User: The target is anaerobic ribonucleoside-triphosphate reductase-activating protein.

Target sequence: MISVIKIVEDTTVDGPGFRTTVYAAGCPNACPGCHNPQSWDIGAGTLMTTEEIMRVIRADEFADVTFSGGDPMFQPEGFAELAEAVKRETGKNIWCYTGYKFERLRHDRRQAELLQYIDVLVDGPYVESLRDRDVLFRGSRNQRLIDVQASLREGEVVLYAQ

Starting binder: MSDEGLSPDEKEEREKRRKKLESKLEKIEEAIDQAAEEKESIAKEYFELKEKGDESKENKEKLKELKDDYRAVKIILRYLEKMKEKIERKLEKL

Folding the sequences together gives this model.
């Protein structure tokens, strides 16, 4: 079960190519200048099962998957179940946006479990003073595009395309 | 594109699929253009900064960031171009 604000199909702004983006409810970080402050409340979403979400994900053969919204890492168990199903049933690429740093996620068992299924992590809190609308797929310059699988193999952060 | 042997319902479904694929193609082409512009912008900024020859730690870190961003955009652009080719191939088979 995941508390979901919305699912947006066929988007090109939440990762490369077409994406089915699951916008999670709930965020621990009440960030100043957040684009979606109503998503901070986990109660603002609708509870959805893995199968309900998978029906939407399966509907578009061209779209890969993005987890975004509030913070997917605030619901790590539900997203880990979904991510496992995405990989098992479709093999689709998964991008994840989070305010948490990769280094911190590795030390929480439930967040680390979700991390195992992620291809690219866009990590770091949105920082208004570092906003840069010209960088692809990041809201502010402090955020990183992390190759999660390479980082887990190496035991250190490996940036996407490094 | 041949209509031979298709019922009216089958022709309608093929036309819906063609329009869906054409819409996706337009979107992916826009994404390719945006990524290509970002790639050019990063390259320009990198060479302008490098030409100044400022060897401060801050400048060296910025040059590294620009180089990393350039590499990321190149891979994203290849991803988008492969998606475009996939869509084009599906359109040819309708």

Expert: All structures and binding effects described here are predicted, not measured.

User: What does the binder edit K86H do? K86 rests against the target's F62.

Expert: The candidate ranks lower than the starting design, which remains the incumbent. The model cannot place it reliably on the target, so no contacts explain the drop.

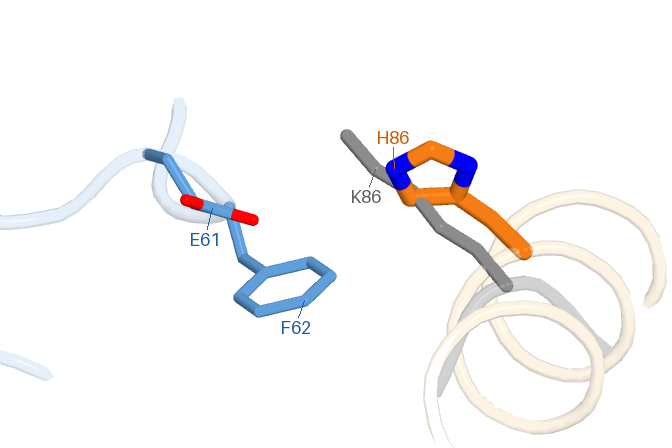
K86H beside target E61 and F62, with the old side chain gray, the new one orange and target residues blue. Here and below, any dashes link polar atoms that lie close in one sampled model; the description keeps to bonds found in a majority of the models.

User: What about K24L? In helix 1, K24 forms salt bridges with target D10 and D60 and touches F18 and F62.

Expert: It is predicted to impair binding, and no dependable binding arrangement emerges. Leucine is hydrophobic but cannot pair with the aspartates, which is probably the cost.

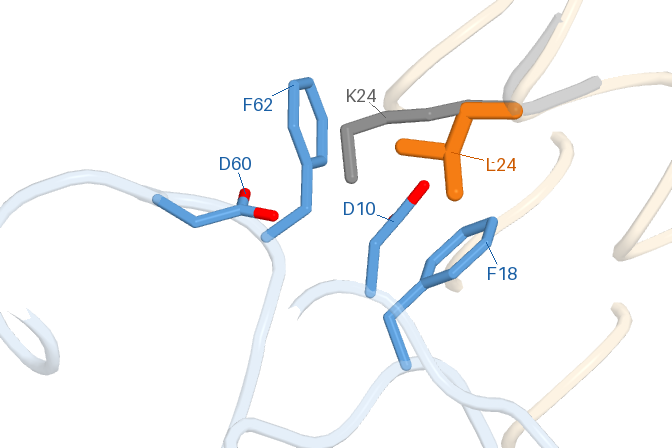
K24L laid onto the earlier pose, near target D10, F18, D60 and F62.

User: And M83R, where the helix 2 methionine lies against target F62?

Expert: This candidate is less likely to bind, by the model, and its placement is uncertain. A charged group may be poorly tolerated in that hydrophobic spot.

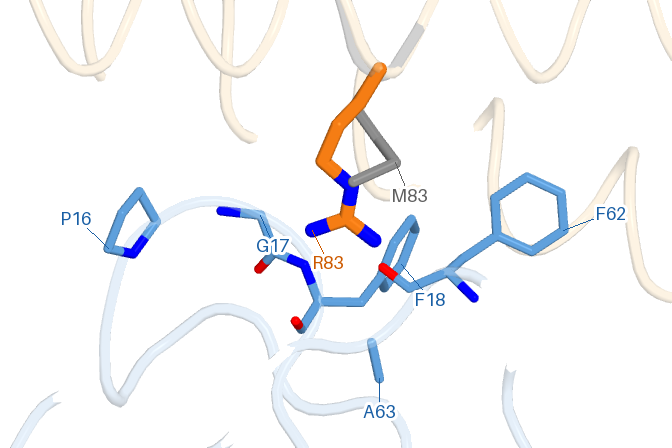
M83R laid onto the earlier pose, near target P16, G17, F18 and F62.

User: How does K24E fare, reversing the charge that pairs with target D10 and D60?

Expert: It ranks lower. There is no trustworthy pose, but glutamate would plausibly repel the aspartates that lysine attracts.

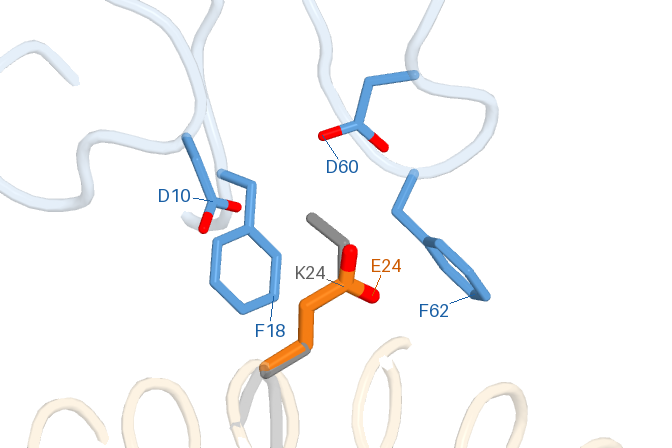
K24E overlaid on the earlier pose, with target D10, F18, D60 and F62.

User: What of K24L+I75L? Besides the lysine at those aspartates, it changes I75, which touches target Y160.

Expert: The pair is predicted to diminish binding, and the complex is left unresolved. K24L already does that alone, so this says little about I75L.

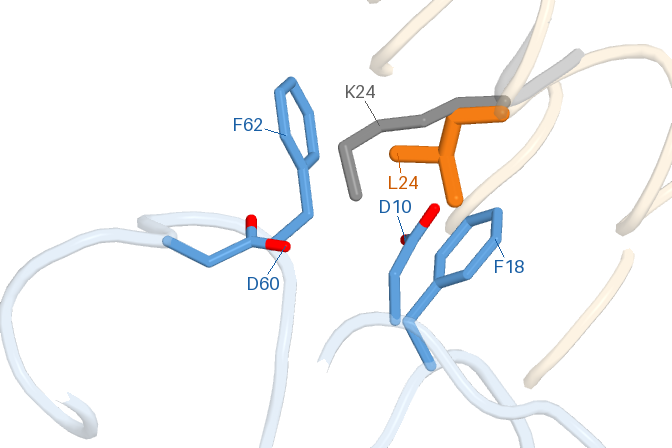
K24L from this pair on the earlier pose, among target D10, F18, D60 and F62.

User: What happens with E38K? In helix 1, E38 leans on target L136.

Expert: It ranks higher and becomes the incumbent. K38 contacts target D134 and hydrogen-bonds to its backbone, and a positive charge probably suits that acidic loop better. Elsewhere, binder Y79 trades contact with target G17 for a hydrogen bond to the P16 backbone, while binder M83 shifts from target F62 to G17.

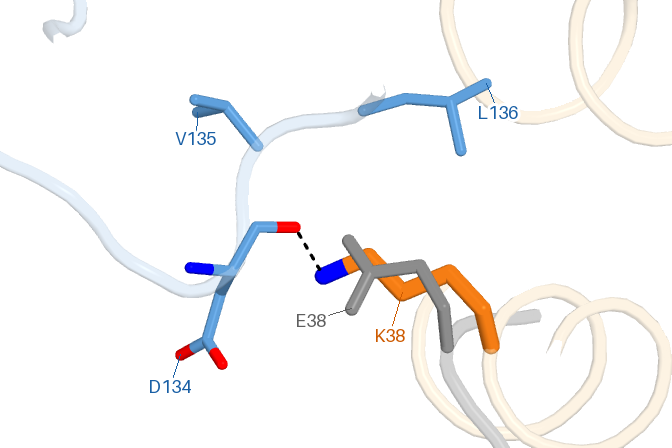
E38K beside target D134, V135 and L136.

User: And D69W? In helix 2, D69 makes a salt bridge with target R138.

Expert: The model makes this less likely to bind than the E38K incumbent. Tryptophan meets target V135, L136 and L145, but that hydrophobic contact apparently fails to repay the lost salt bridge. Binder Y79 also loses its bond to target P16.

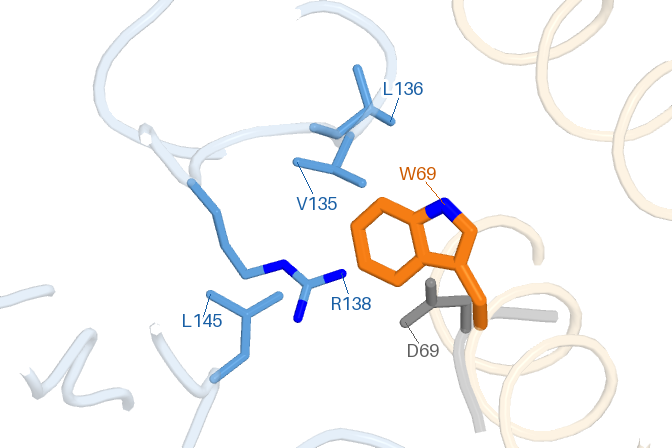
D69W among target V135, L136, R138 and L145.

User: How about K24L+M83A? K24 still bridges target D10 and D60, and M83 now touches target G17 and F18.

Expert: It ranks far lower, with no convincing docked structure. The missing charge and the smaller side chain could both contribute, but this candidate cannot separate them.

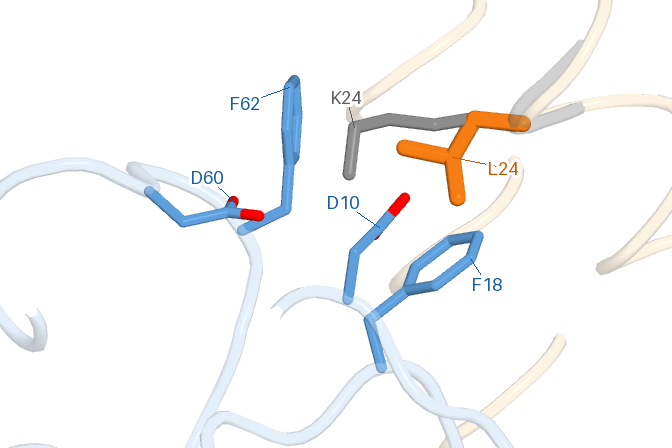
K24L superimposed on the earlier pose, beside target D10, F18, D60 and F62.

User: What does I75L+K86V do? I75 contacts target Y160 and A161, and K86 contacts target F62.

Expert: Predicted binding is about unchanged, so the incumbent stays. L75 keeps the same partners, while V86 only grazes F62. Binder K38 gains a salt bridge with target D134, and binder Y79 loses hydrogen bonds to target P16 and R19, so gains and losses may cancel.

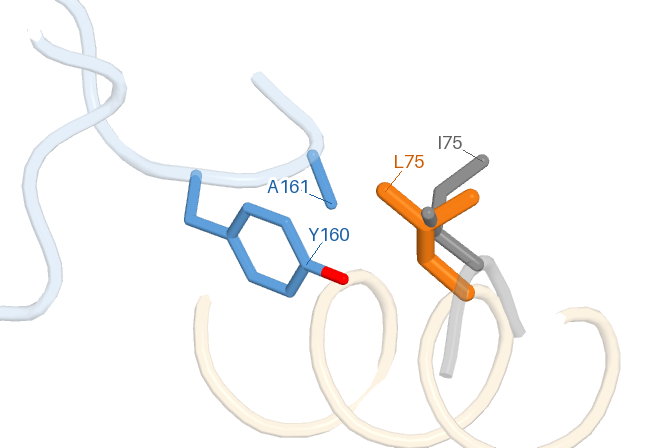
I75L next to target Y160 and A161.

User: And K24L alone on this incumbent, replacing the partner of target D10 and D60?

Expert: It is predicted to impair binding greatly, and the model settles on no reliable pose. A large drop therefore does not require M83A, and the lost salt bridges are again the likely cause.

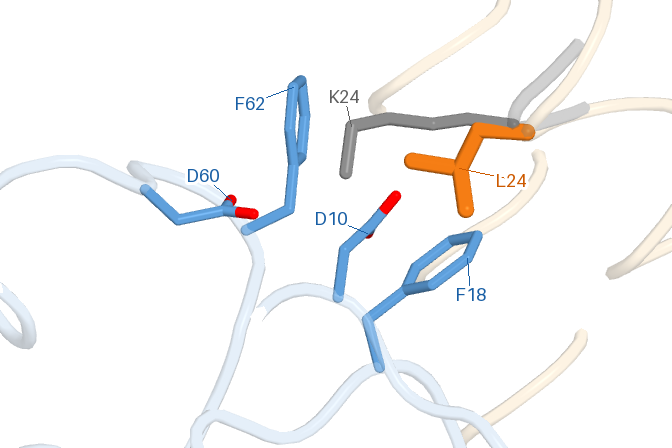
K24L placed on the earlier pose, facing target D10, F18, D60 and F62.

User: What about D68Q? In helix 2, D68 only brushes target L159.

Expert: This edit is predicted to boost binding and is carried forward. Q68 lies against target L159 and Q162 and hydrogen-bonds to the Y160 backbone. Glutamine's longer reach and ability to donate a hydrogen bond probably suit this terminal stretch. Binder R71 also gains a bond to the backbone of target A161.

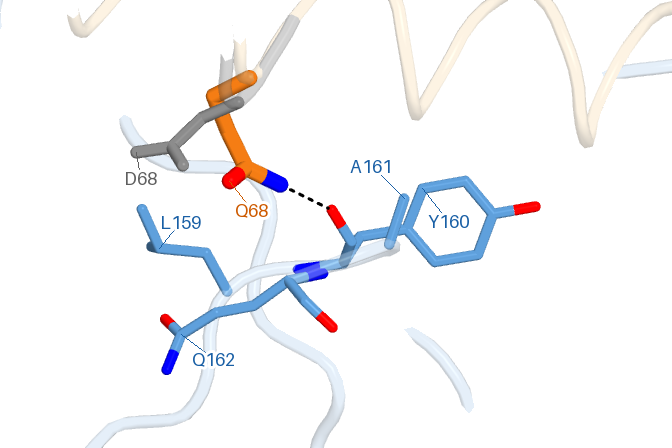
D68Q with target L159, Y160, A161 and Q162.

User: How does I76T fare? I76 sits among target P16, L136, F137 and Y160.

Expert: By the model, it is far less likely to bind. Threonine retains only F137, and binder Q68 loses its hold on target L159, Y160 and Q162. A smaller, polar side chain seems unable to fill this hydrophobic site.

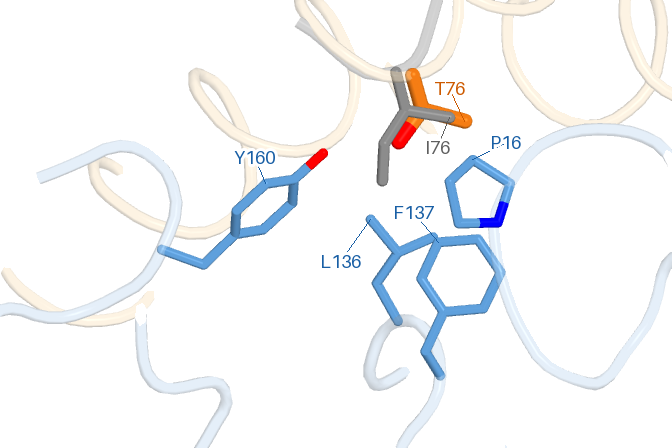
I76T amid target P16, L136, F137 and Y160.

User: With Q68 in place, what does K24L do? The lysine still engages target D10, D60, F18 and F62.

Expert: The candidate ranks far lower. Leucine keeps contact with F18 and F62, but the salt bridges vanish, as does the one from binder K27 to target D10. This suggests that covering the aromatic rings is not enough without the charge.

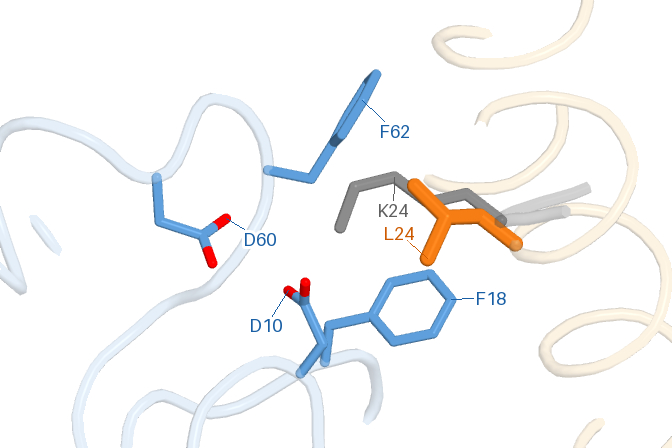
K24L against target D10, F18, D60 and F62.

User: What of R17Y+K86R? R17 forms a salt bridge with target E61, and K86 touches target F62.

Expert: Together they are predicted to improve binding, and both enter the incumbent. Y17 hydrogen-bonds to E61, while R86 keeps the F62 contact and bonds to the E61 backbone. They may grip this loop better, though neither edit can be credited alone.

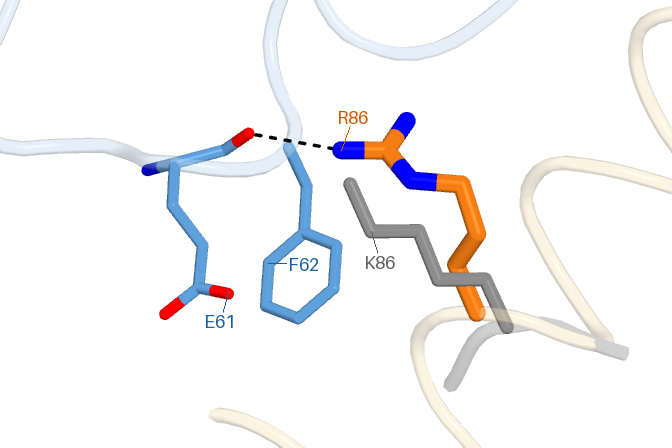
K86R beside target E61 and F62.

User: And K24L on that background, where K24 has the same acidic and aromatic partners?

Expert: It ranks below the incumbent. L24 touches target D10, F18 and F62 but makes no salt bridges, and binder K27 again loses its bridge to D10. Lost charge pairing remains the likeliest explanation.

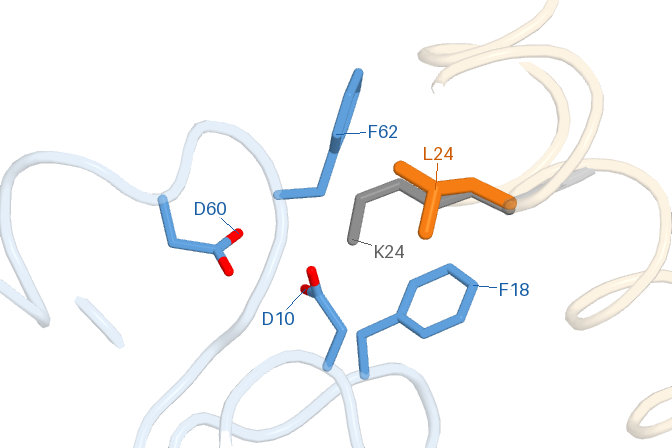
K24L surrounded by target D10, F18, D60 and F62.

User: How about E45R+I75E? E45 has no consistent target contact, and I75 touches target A161.

Expert: This candidate is more likely to bind, by the model, and takes over as incumbent. R45 forms salt bridges with target D132 and D134, and E75 lies along target Y160 and A161. Binder S41 also gains a hydrogen bond to D134. Matching the acidic loop's charge is a plausible reason, but neither edit is tested separately.

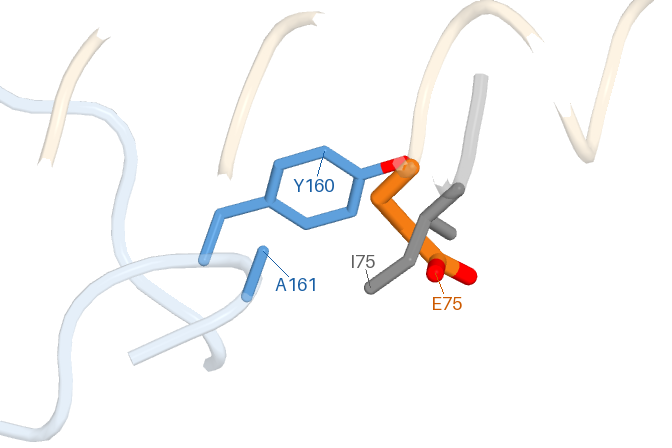
I75E alongside target Y160 and A161.

User: What does K27P+S41V do? K27 bridges target D10 and touches F18, and S41 hydrogen-bonds to target D134.

Expert: It ranks about level, and neither edit is kept. P27 still touches F18 and V41 touches D134, without the polar bonds. Those bonds may be dispensable, though the contacts do not explain why proline, usually disruptive in a helix, is tolerated.

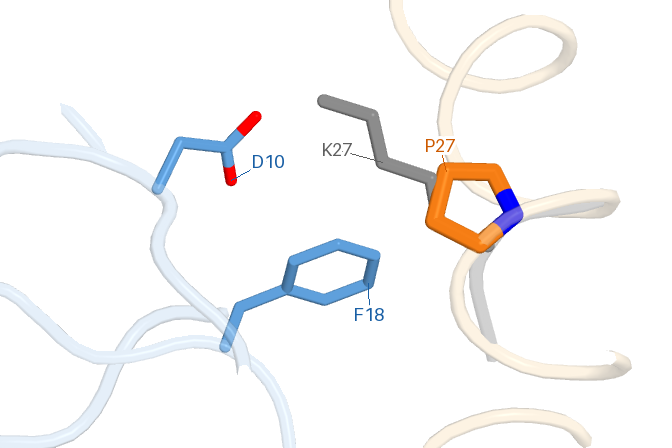
K27P near target D10 and F18.

User: And L80D? In helix 2, L80 rests on target P16.

Expert: It is predicted to improve binding and joins the incumbent. D80 hydrogen-bonds to the backbone of target G17, suggesting that this loop offers a backbone donor to a short polar side chain. Binder K27 also gains a bond to the target's D10 backbone, and binder Y79 and I87 pick up target G17 and F18, respectively.

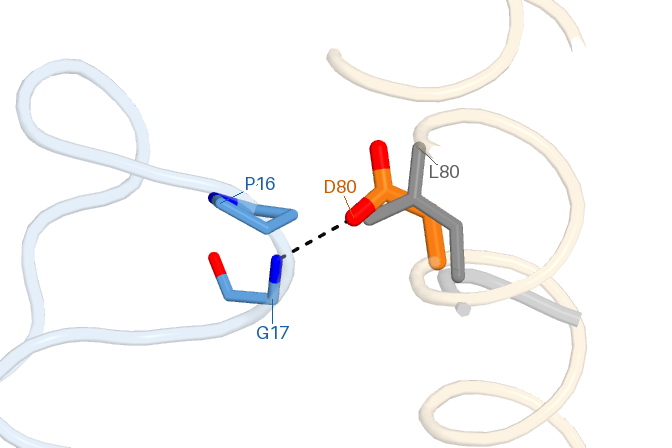
L80D beside target P16 and G17.

User: Which design is best overall?

Expert: The one carrying R17Y+E38K+E45R+D68Q+I75E+L80D+K86R. It ranks far higher than the start, and its interface is confidently predicted.

Its sequence: MSDEGLSPDEKEEREKYRKKLESKLEKIEEAIDQAAEKKESIAKRYFELKEKGDESKENKEKLKELKQDYRAVKEILRYDEKMKERIERKLEKL

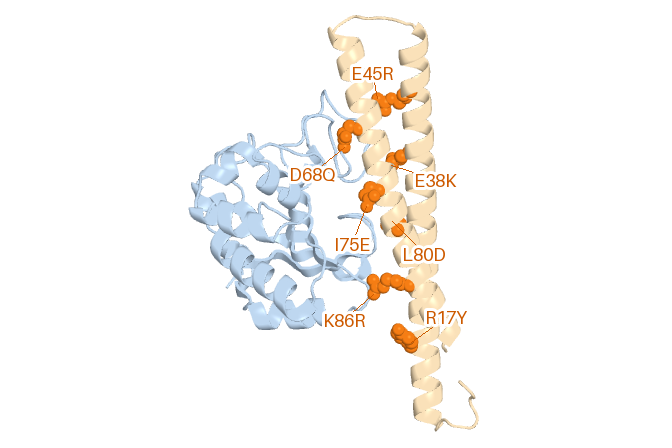
The whole final complex, with the target pale blue, the binder pale orange and side chains that differ from the start as orange spheres.

User: What does this target want from a binder?

Expert: The predictions favor positive side chains facing the target's acidic patches. Binder K24 is the best supported, pairing with target D10 and D60 while touching F18 and F62. Binder K38 and R45 face the loop holding target D132 and D134, although R45 is tested only alongside E75. Opposite target R138, the favored charge is negative, supplied by binder D69.

They also favor hydrophobic bulk at binder I76, against target L136, F137 and Y160, and at binder M83, against target F18 and F62. Around these, polar side chains reach the target's backbone: binder Q68 to Y160, binder D80 to G17 and, with support only from a paired edit, binder R86 to E61.

By the model, the binder changes to avoid are leucine or glutamate at 24, tryptophan at 69, threonine at 76, arginine at 83 and histidine at 86. At both 24 and 69, hydrophobic contact appears a poor substitute for a salt bridge.